The starting design is a 63-residue minibinder that lays a β-sheet against its target, a Pseudomonas protein containing an antitoxin Xre/MbcA/ParS toxin-binding domain.

Target sequence: MLHDLVHEGLPFEYLDRIASLLQAQRVVITKAICIAPSTLARRAIAGRFNAVESDRLVALVAVFEEALSLFENDVAAATEWMSSPVRGLGSKCPLDMLGTRVETKAVFDFIGQLERGVLV

Starting binder sequence: MKYEIDDFEVTEYSEGKYEVVDENGNQMIASLKDGIIRVKYSENVEGKIEEYLEALKKAIELQ

The predicted pose of the binder on its target:
């Protein structure tokens, strides 16, 4: 189950898989989960992230999935949006809001407030 | 790419994918494909959606 995997720590190879998913450089992901370069090096040797880092990685992917839905599955648009200041989030980038659960919830609530329409 | 149209800010994130934001932070996300505009918007946009669409059209004309 996912919560058990997060508790045990996500395998380190998830870092590059997530970077590939977003079509972004590795540093975009490591900055978003607030991991220092020295800590990252230790995780590479250990072969997995700790529970907090893993929770942030899961949140990142979940936010990305919501952003994909927002932009009709356009990866480039979703990633660019997540990397851009968003006025409705106090001009913060969604990728800068994964350090605390309060901030991450704010991103989900922001996307969840949107209504859908079709115009011609 | 960003455009300022009247009191709106229009951002293109990729071809056919836009965000239109007013000065108060109300937003419309627009996806243009195959002659169809699909939108997602905050609650305060519904009654004035045409203003956001007009800002989007003007921004597209400036490309």
């Amino acid at each position: 189950m996912l919560h058990d995997l997060v508790h045990e720590g996500l395998p380190f190879e998830y870092l590059d898989r997530i970077a590939s998913l977003l079509q972004a450089q590795r540093v975009v992901i490591t900055k978003a989960i607030c991991i220092a370069p020295s800590t990252l090096a230790r995780r590479a040797i250990a072969g997995r992230f700790n529970a907090v880092e893993s929770d942030r990685l899961v949140a990142l992917v979940a936010v990305f999935e919501e952003a994909l839905s927002l932009f009709e599955n356009d990866v480039a648009a979703a990633t660019e949006w997540m990397s851009s200041p968003v006025r409705g989030l106090g001009s913060k980038c969604p990728l800068d809001m994964l350090g605390t659960r309060v901030e991450t919830k704010a991103v989900f609530d922001f996307i969840g407030q949107l209504e859908r329409g079709v115009l011609v | 790419m960003k455009y300022e149209i009247d009191d709106f800010e229009v951002t293109e994130y990729s071809e056919g994918k836009y965000e239109v934001v007013d000065e108060n932070g109300n937003q419309m996300i627009a996806s243009l494909k195959d002659g169809i505009i699909r939108v997602k918007y905050s609650e305060n946009v519904e009654g004035k959606i045409e203003e956001y669409l007009e800002a989007l059209k003007k921004a597209i004309e400036l490309q």

None of these binders has been made or tested; their structures and binding effects are all predictions.

The binder's fifth strand pairs with a target strand, the backbones of I37, V39 and Y41 hydrogen-bonding to target L119, G117 and E115. Binder Y13, S14, K17 and I29 cover a helical patch around target F71 and D74, while binder E9, V21 and D22 gather at target R87. Each trial alters the parent sequence, meaning the best design up to that point.

Given S31V, the model expects improved binding. Serine, on the fourth strand, only grazes target E72, whereas valine rests against both F71 and E72. A nonpolar, β-branched side chain probably suits both the strand and the aromatic neighbour. Binder R38 also gains a salt bridge to E72, although I37 and Y41 stop packing against target L119 and E115. The swap is kept.

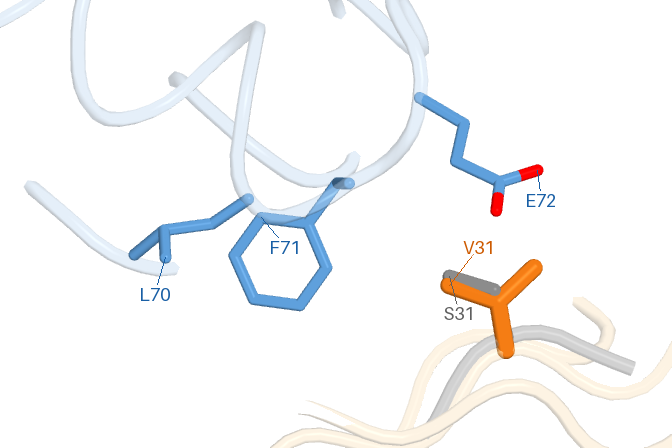
S31V beside target L70, F71 and E72, with the old side chain gray, the new one orange and target residues blue. Here and below, any dashes link polar atoms that lie close in one sampled model; the description keeps to bonds found in a majority of the models.

T11I+I37V yields a binder predicted to grip the target more firmly than the parent sequence. Position 11, on the second strand, makes no lasting target contact with either residue, and position 37 keeps its backbone bond to target L119. These contacts do not explain the gain, and this trial cannot divide the credit. Both swaps carry forward.

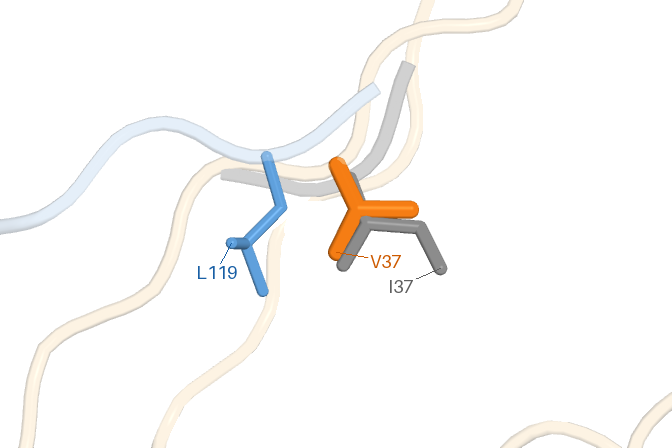
I37V beside target L119.

Under G35V, predicted binding is much worse. The glycine sits in a binder loop, only brushing target V120, and with valine the model cannot place the binder reliably. The loop may need a backbone shape that glycine adopts more easily than other residues. Glycine stays.

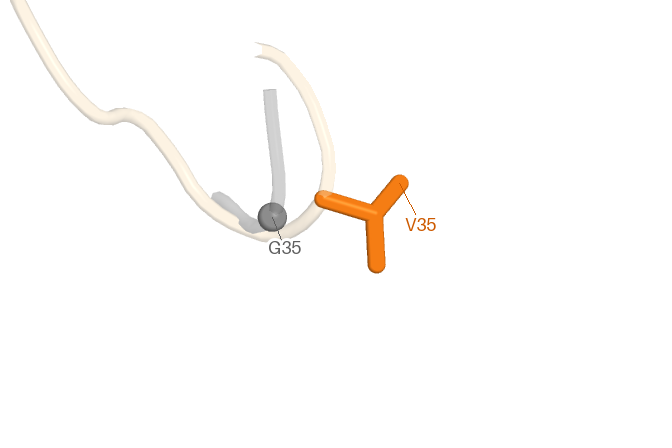
G35V, with no target residue near enough to draw.

The binder with Y18S is a far weaker predicted hit than the parent sequence. Either residue at this third-strand position makes only glancing contact with target F71, so the interface offers little explanation. The ring may instead support the binder's own fold. Tyrosine is retained.

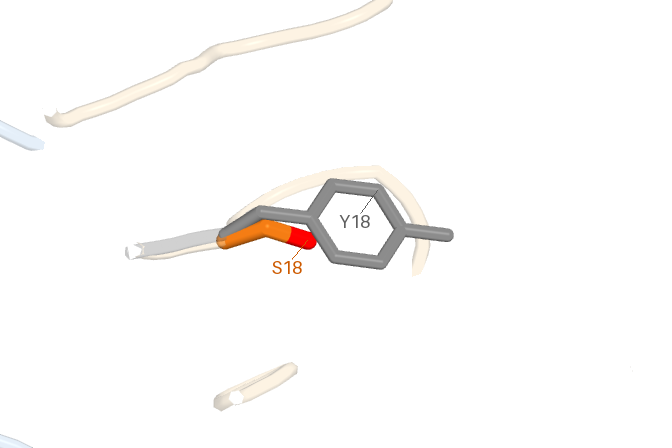
Y18S, with no target residue within drawing range.

Carrying I36M, the modelled complex appears about as stable as that of the parent sequence. Isoleucine, on the fifth strand, skims target V118 and L119, while the more flexible methionine settles against V120. The new contact brings no clear benefit, and the swap is dropped.

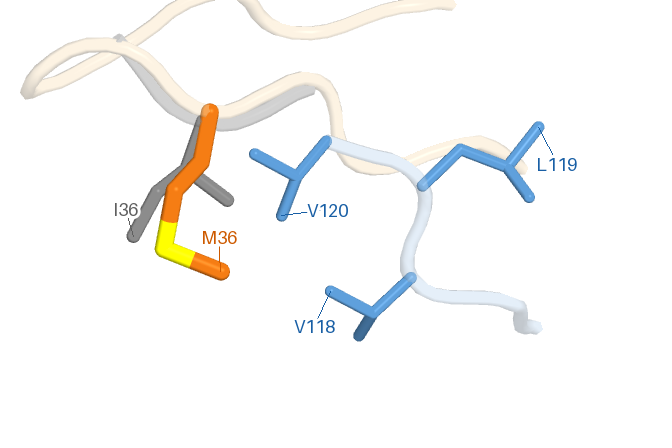
I36M near target V118, L119 and V120.

With K40W, the model expects greatly diminished binding. This fifth-strand lysine hydrogen-bonds to the backbone of target S69 and lies along L70, E115 and R116. Tryptophan removes the like-charge pairing with R116 and reaches L114, but gives up the S69 bond and the E115 contact. Binder V37 and Y41 gain packing, yet a slender chain with a polar tip seems to matter more. Lysine stays.

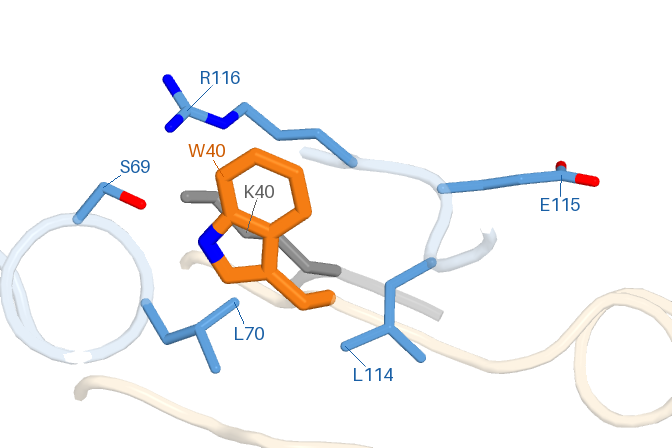
K40W among target S69, L70, L114, E115 and R116.

E23Q gives a binder expected to hold the target about as firmly as the parent sequence. Both residues at this loop position only graze target R87, which may be why losing the negative charge matters little. The swap is not adopted.

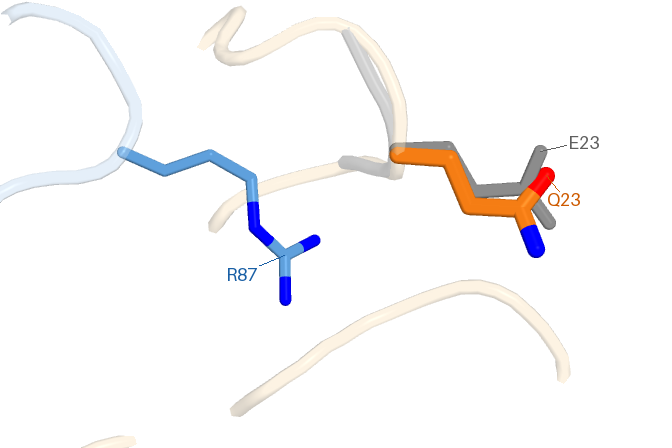
E23Q near target R87.

Under K17E+G35S, computed binding is far worse, and no dependable docking emerges. On the third strand, K17 lies against target F71 and A77 and forms a salt bridge with D74, which glutamate would be expected to repel. The loop loses its glycine at the same time, so either swap could be responsible. Neither is kept.

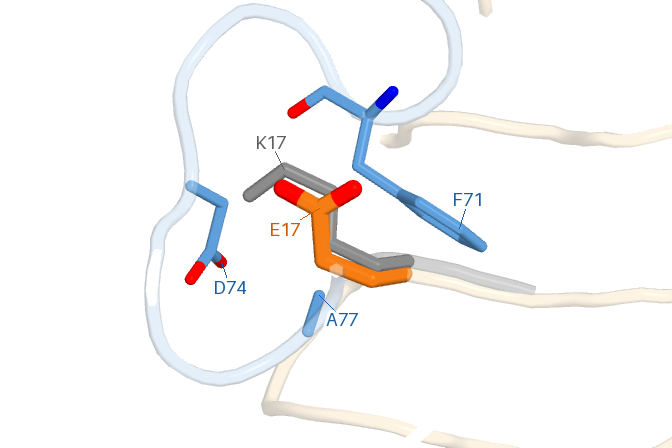
K17E beside target F71, D74 and A77.

The binder with Y13F is a much weaker predicted hit, and its position on the target becomes uncertain. The second-strand tyrosine nestles among target F71, A77, E80 and W81. Phenylalanine lacks only the hydroxyl, suggesting that this polar group matters, although the contacts identify no hydrogen-bond partner for it. Tyrosine remains.

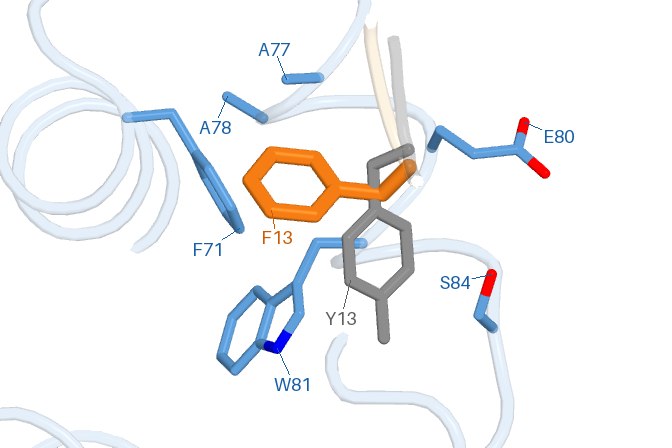
Y13F, laid onto the earlier design's pose, with target F71, A77, A78, E80, W81 and S84.

Carrying Q27T, the predicted complex appears far more stable than that of the parent sequence. Glutamine, on the fourth strand, touches target F110 and L114, while threonine keeps only F110. Added contact therefore cannot account for the gain. A short, β-branched residue may steady the strand and fit this nonpolar surface better than a long amide. The swap joins the parent sequence.

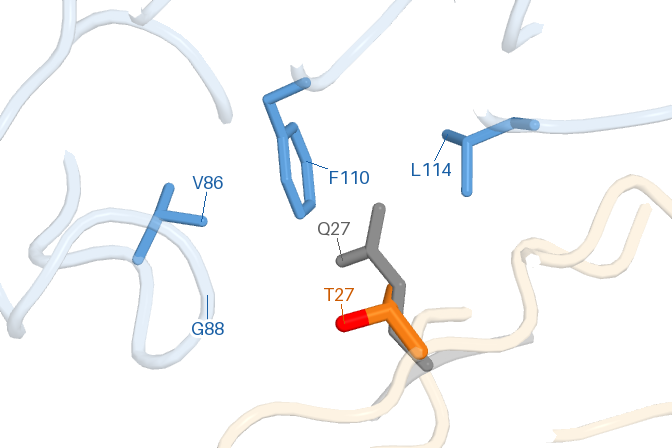
Q27T with target V86, G88, F110 and L114.

Given V37I, the model expects essentially unaltered binding. The backbone bond to target L119 persists, and isoleucine's extra carbon adds side-chain contact with it. Either residue appears to serve, hinting that T11I contributed to the earlier paired gain, though the background now differs. Valine stays.

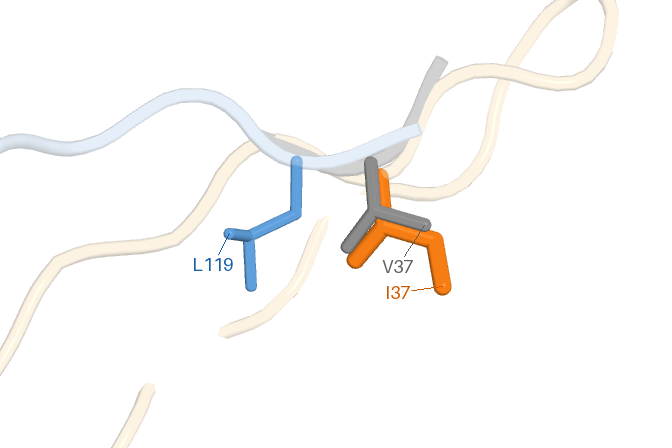
V37I beside target L119.

G35V, applied to the current parent sequence, yields a binder predicted to grip far less firmly. Neither glycine nor valine holds a persistent target contact here, which again suggests a cost within the binder's own loop. The swap is discarded.

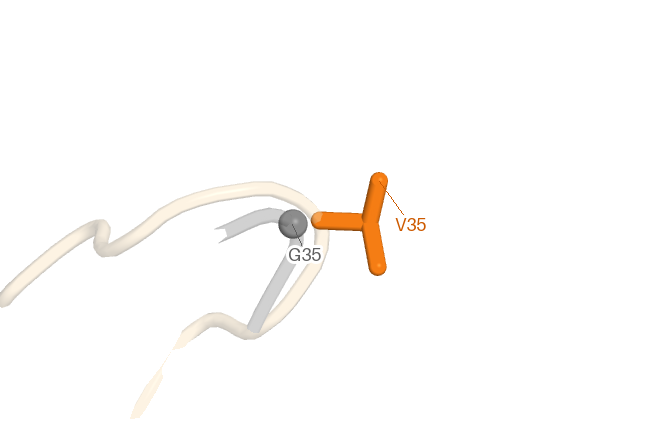
G35V, without any target residue close enough to show.

Under G25D+K57R, predicted binding is largely unaffected. Glycine on the fourth strand skims target R87, G88 and F110, whereas aspartate lies against R87 and forms a salt bridge with it. Binder E9 loses its packing against that arginine, so one contact may simply displace another. Position 57, in the helix, stays clear of the target with either residue. Neither swap is retained.

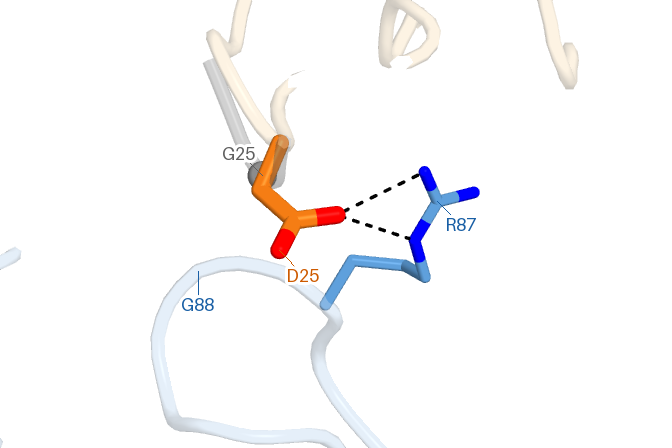
G25D near target R87 and G88.

The binder with L53F is predicted to be a hit comparable to the parent sequence. Leucine reaches from the helix to target L119, while the larger phenylalanine meets V120. Binder V37 and V39 gain backbone bonds to target V120 and V118, and R38 gains contact with L119, but I29 loses target L70. The interface seems to rearrange without net benefit, and leucine is kept.

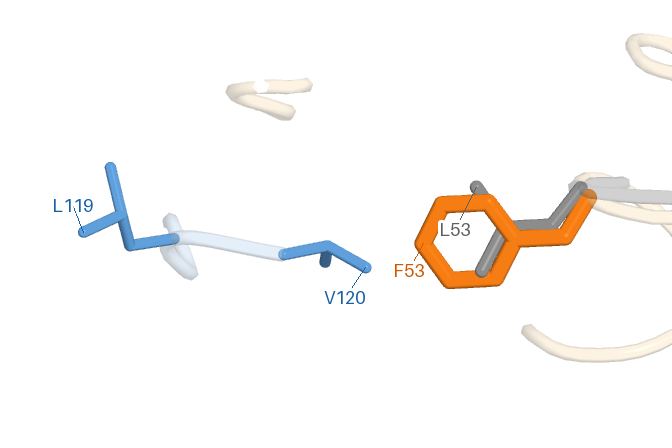
L53F beside target L119 and V120.

Carrying K17R+E19D, the modelled complex appears much less stable, with no trustworthy placement of the binder. Both third-strand swaps preserve charge but alter shape. Arginine may fit poorly where lysine meets target F71, D74 and A77, or the shorter aspartate may weaken the strand where glutamate brushes target W81, V86 and R87. The effects cannot be separated, and both swaps are dropped.

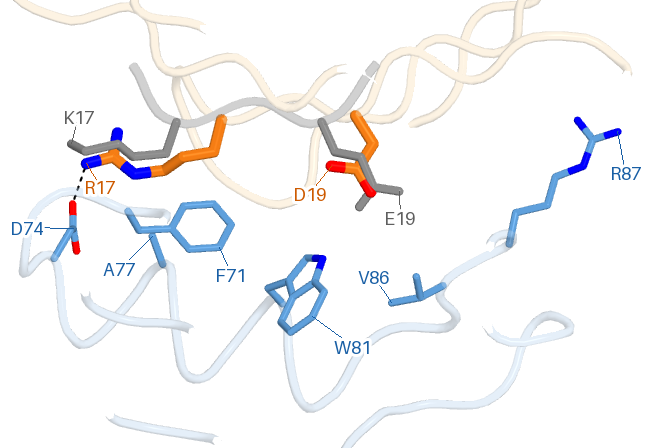
K17R+E19D with target F71, D74, A77, W81, V86 and R87.

Given V31D, the model expects sharply diminished binding and finds no convincing arrangement of the complex. Valine's contacts are target F71 and E72, so aspartate would put a negative charge beside both a nonpolar ring and another acid. That reading agrees with valine's earlier advantage over serine. Valine remains.

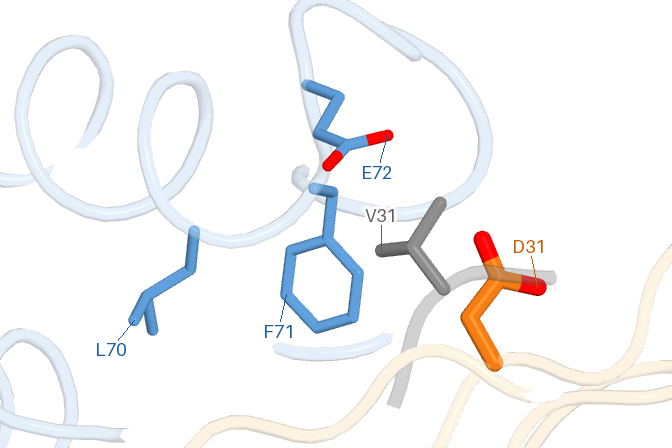
V31D beside target L70, F71 and E72.

E9R yields a binder predicted to grip about as firmly as the parent sequence. On the second strand, glutamate's salt bridge to target R87 becomes a like-charge encounter, although the side chains still lie together. Binder V37 and V39 gain backbone bonds to target V120 and V118, and R38 meets L119. These gains may compensate, or the salt bridge may contribute little. The swap is not kept.

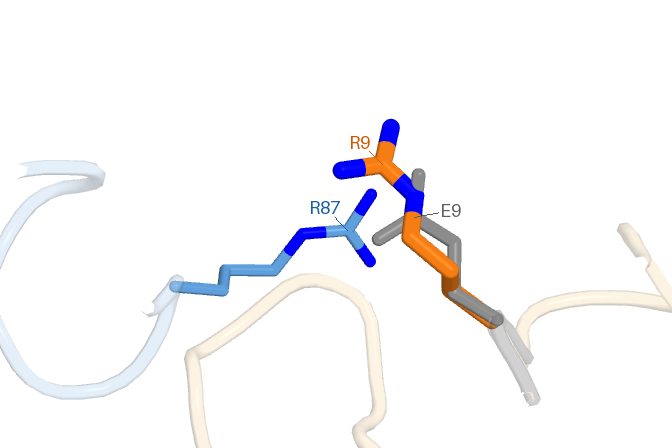
E9R beside target R87.

The best design overall carries T11I+Q27T+S31V+I37V. Its predicted binding is far better than that of the starting design, and its interface is modelled with confidence.

Final binder sequence: MKYEIDDFEVIEYSEGKYEVVDENGNTMIAVLKDGIVRVKYSENVEGKIEEYLEALKKAIELQ

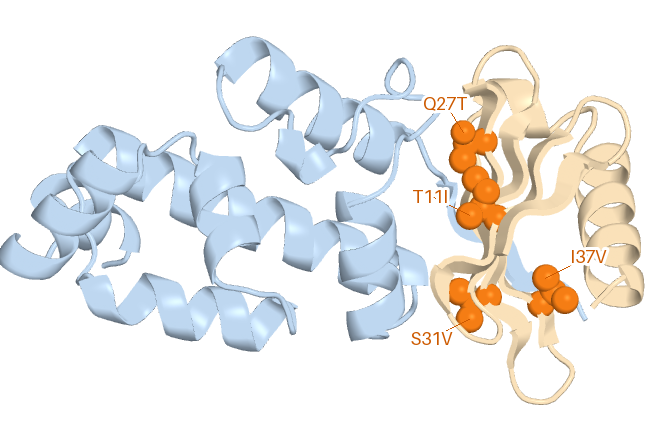
The final complex, with the target pale blue, the binder pale orange and side chains that differ from the start as orange spheres.

The predictions favor a binder whose positions 37, 39 and 41 pair with the target strand from E115 to L119, with valine or isoleucine at 37. Compact, β-branched residues suit the fourth strand: threonine at 27 against target F110, and valine at 31 against F71 and E72. The helical patch appears to want tyrosine at binder position 13, hydroxyl included. Lysine at 40 is favored for reaching the target's S69 backbone, and lysine at 17 is the safest partner for target D74, although it is only ever changed alongside another residue.

Binder G35 and Y18 are worth preserving despite their scant target contact. The model disfavors an acid at 31, tryptophan at 40 and phenylalanine at 13, while the charge changes tried around target R87 and the alternative nonpolar residues at binder positions 36 and 53 bring no clear predicted gain.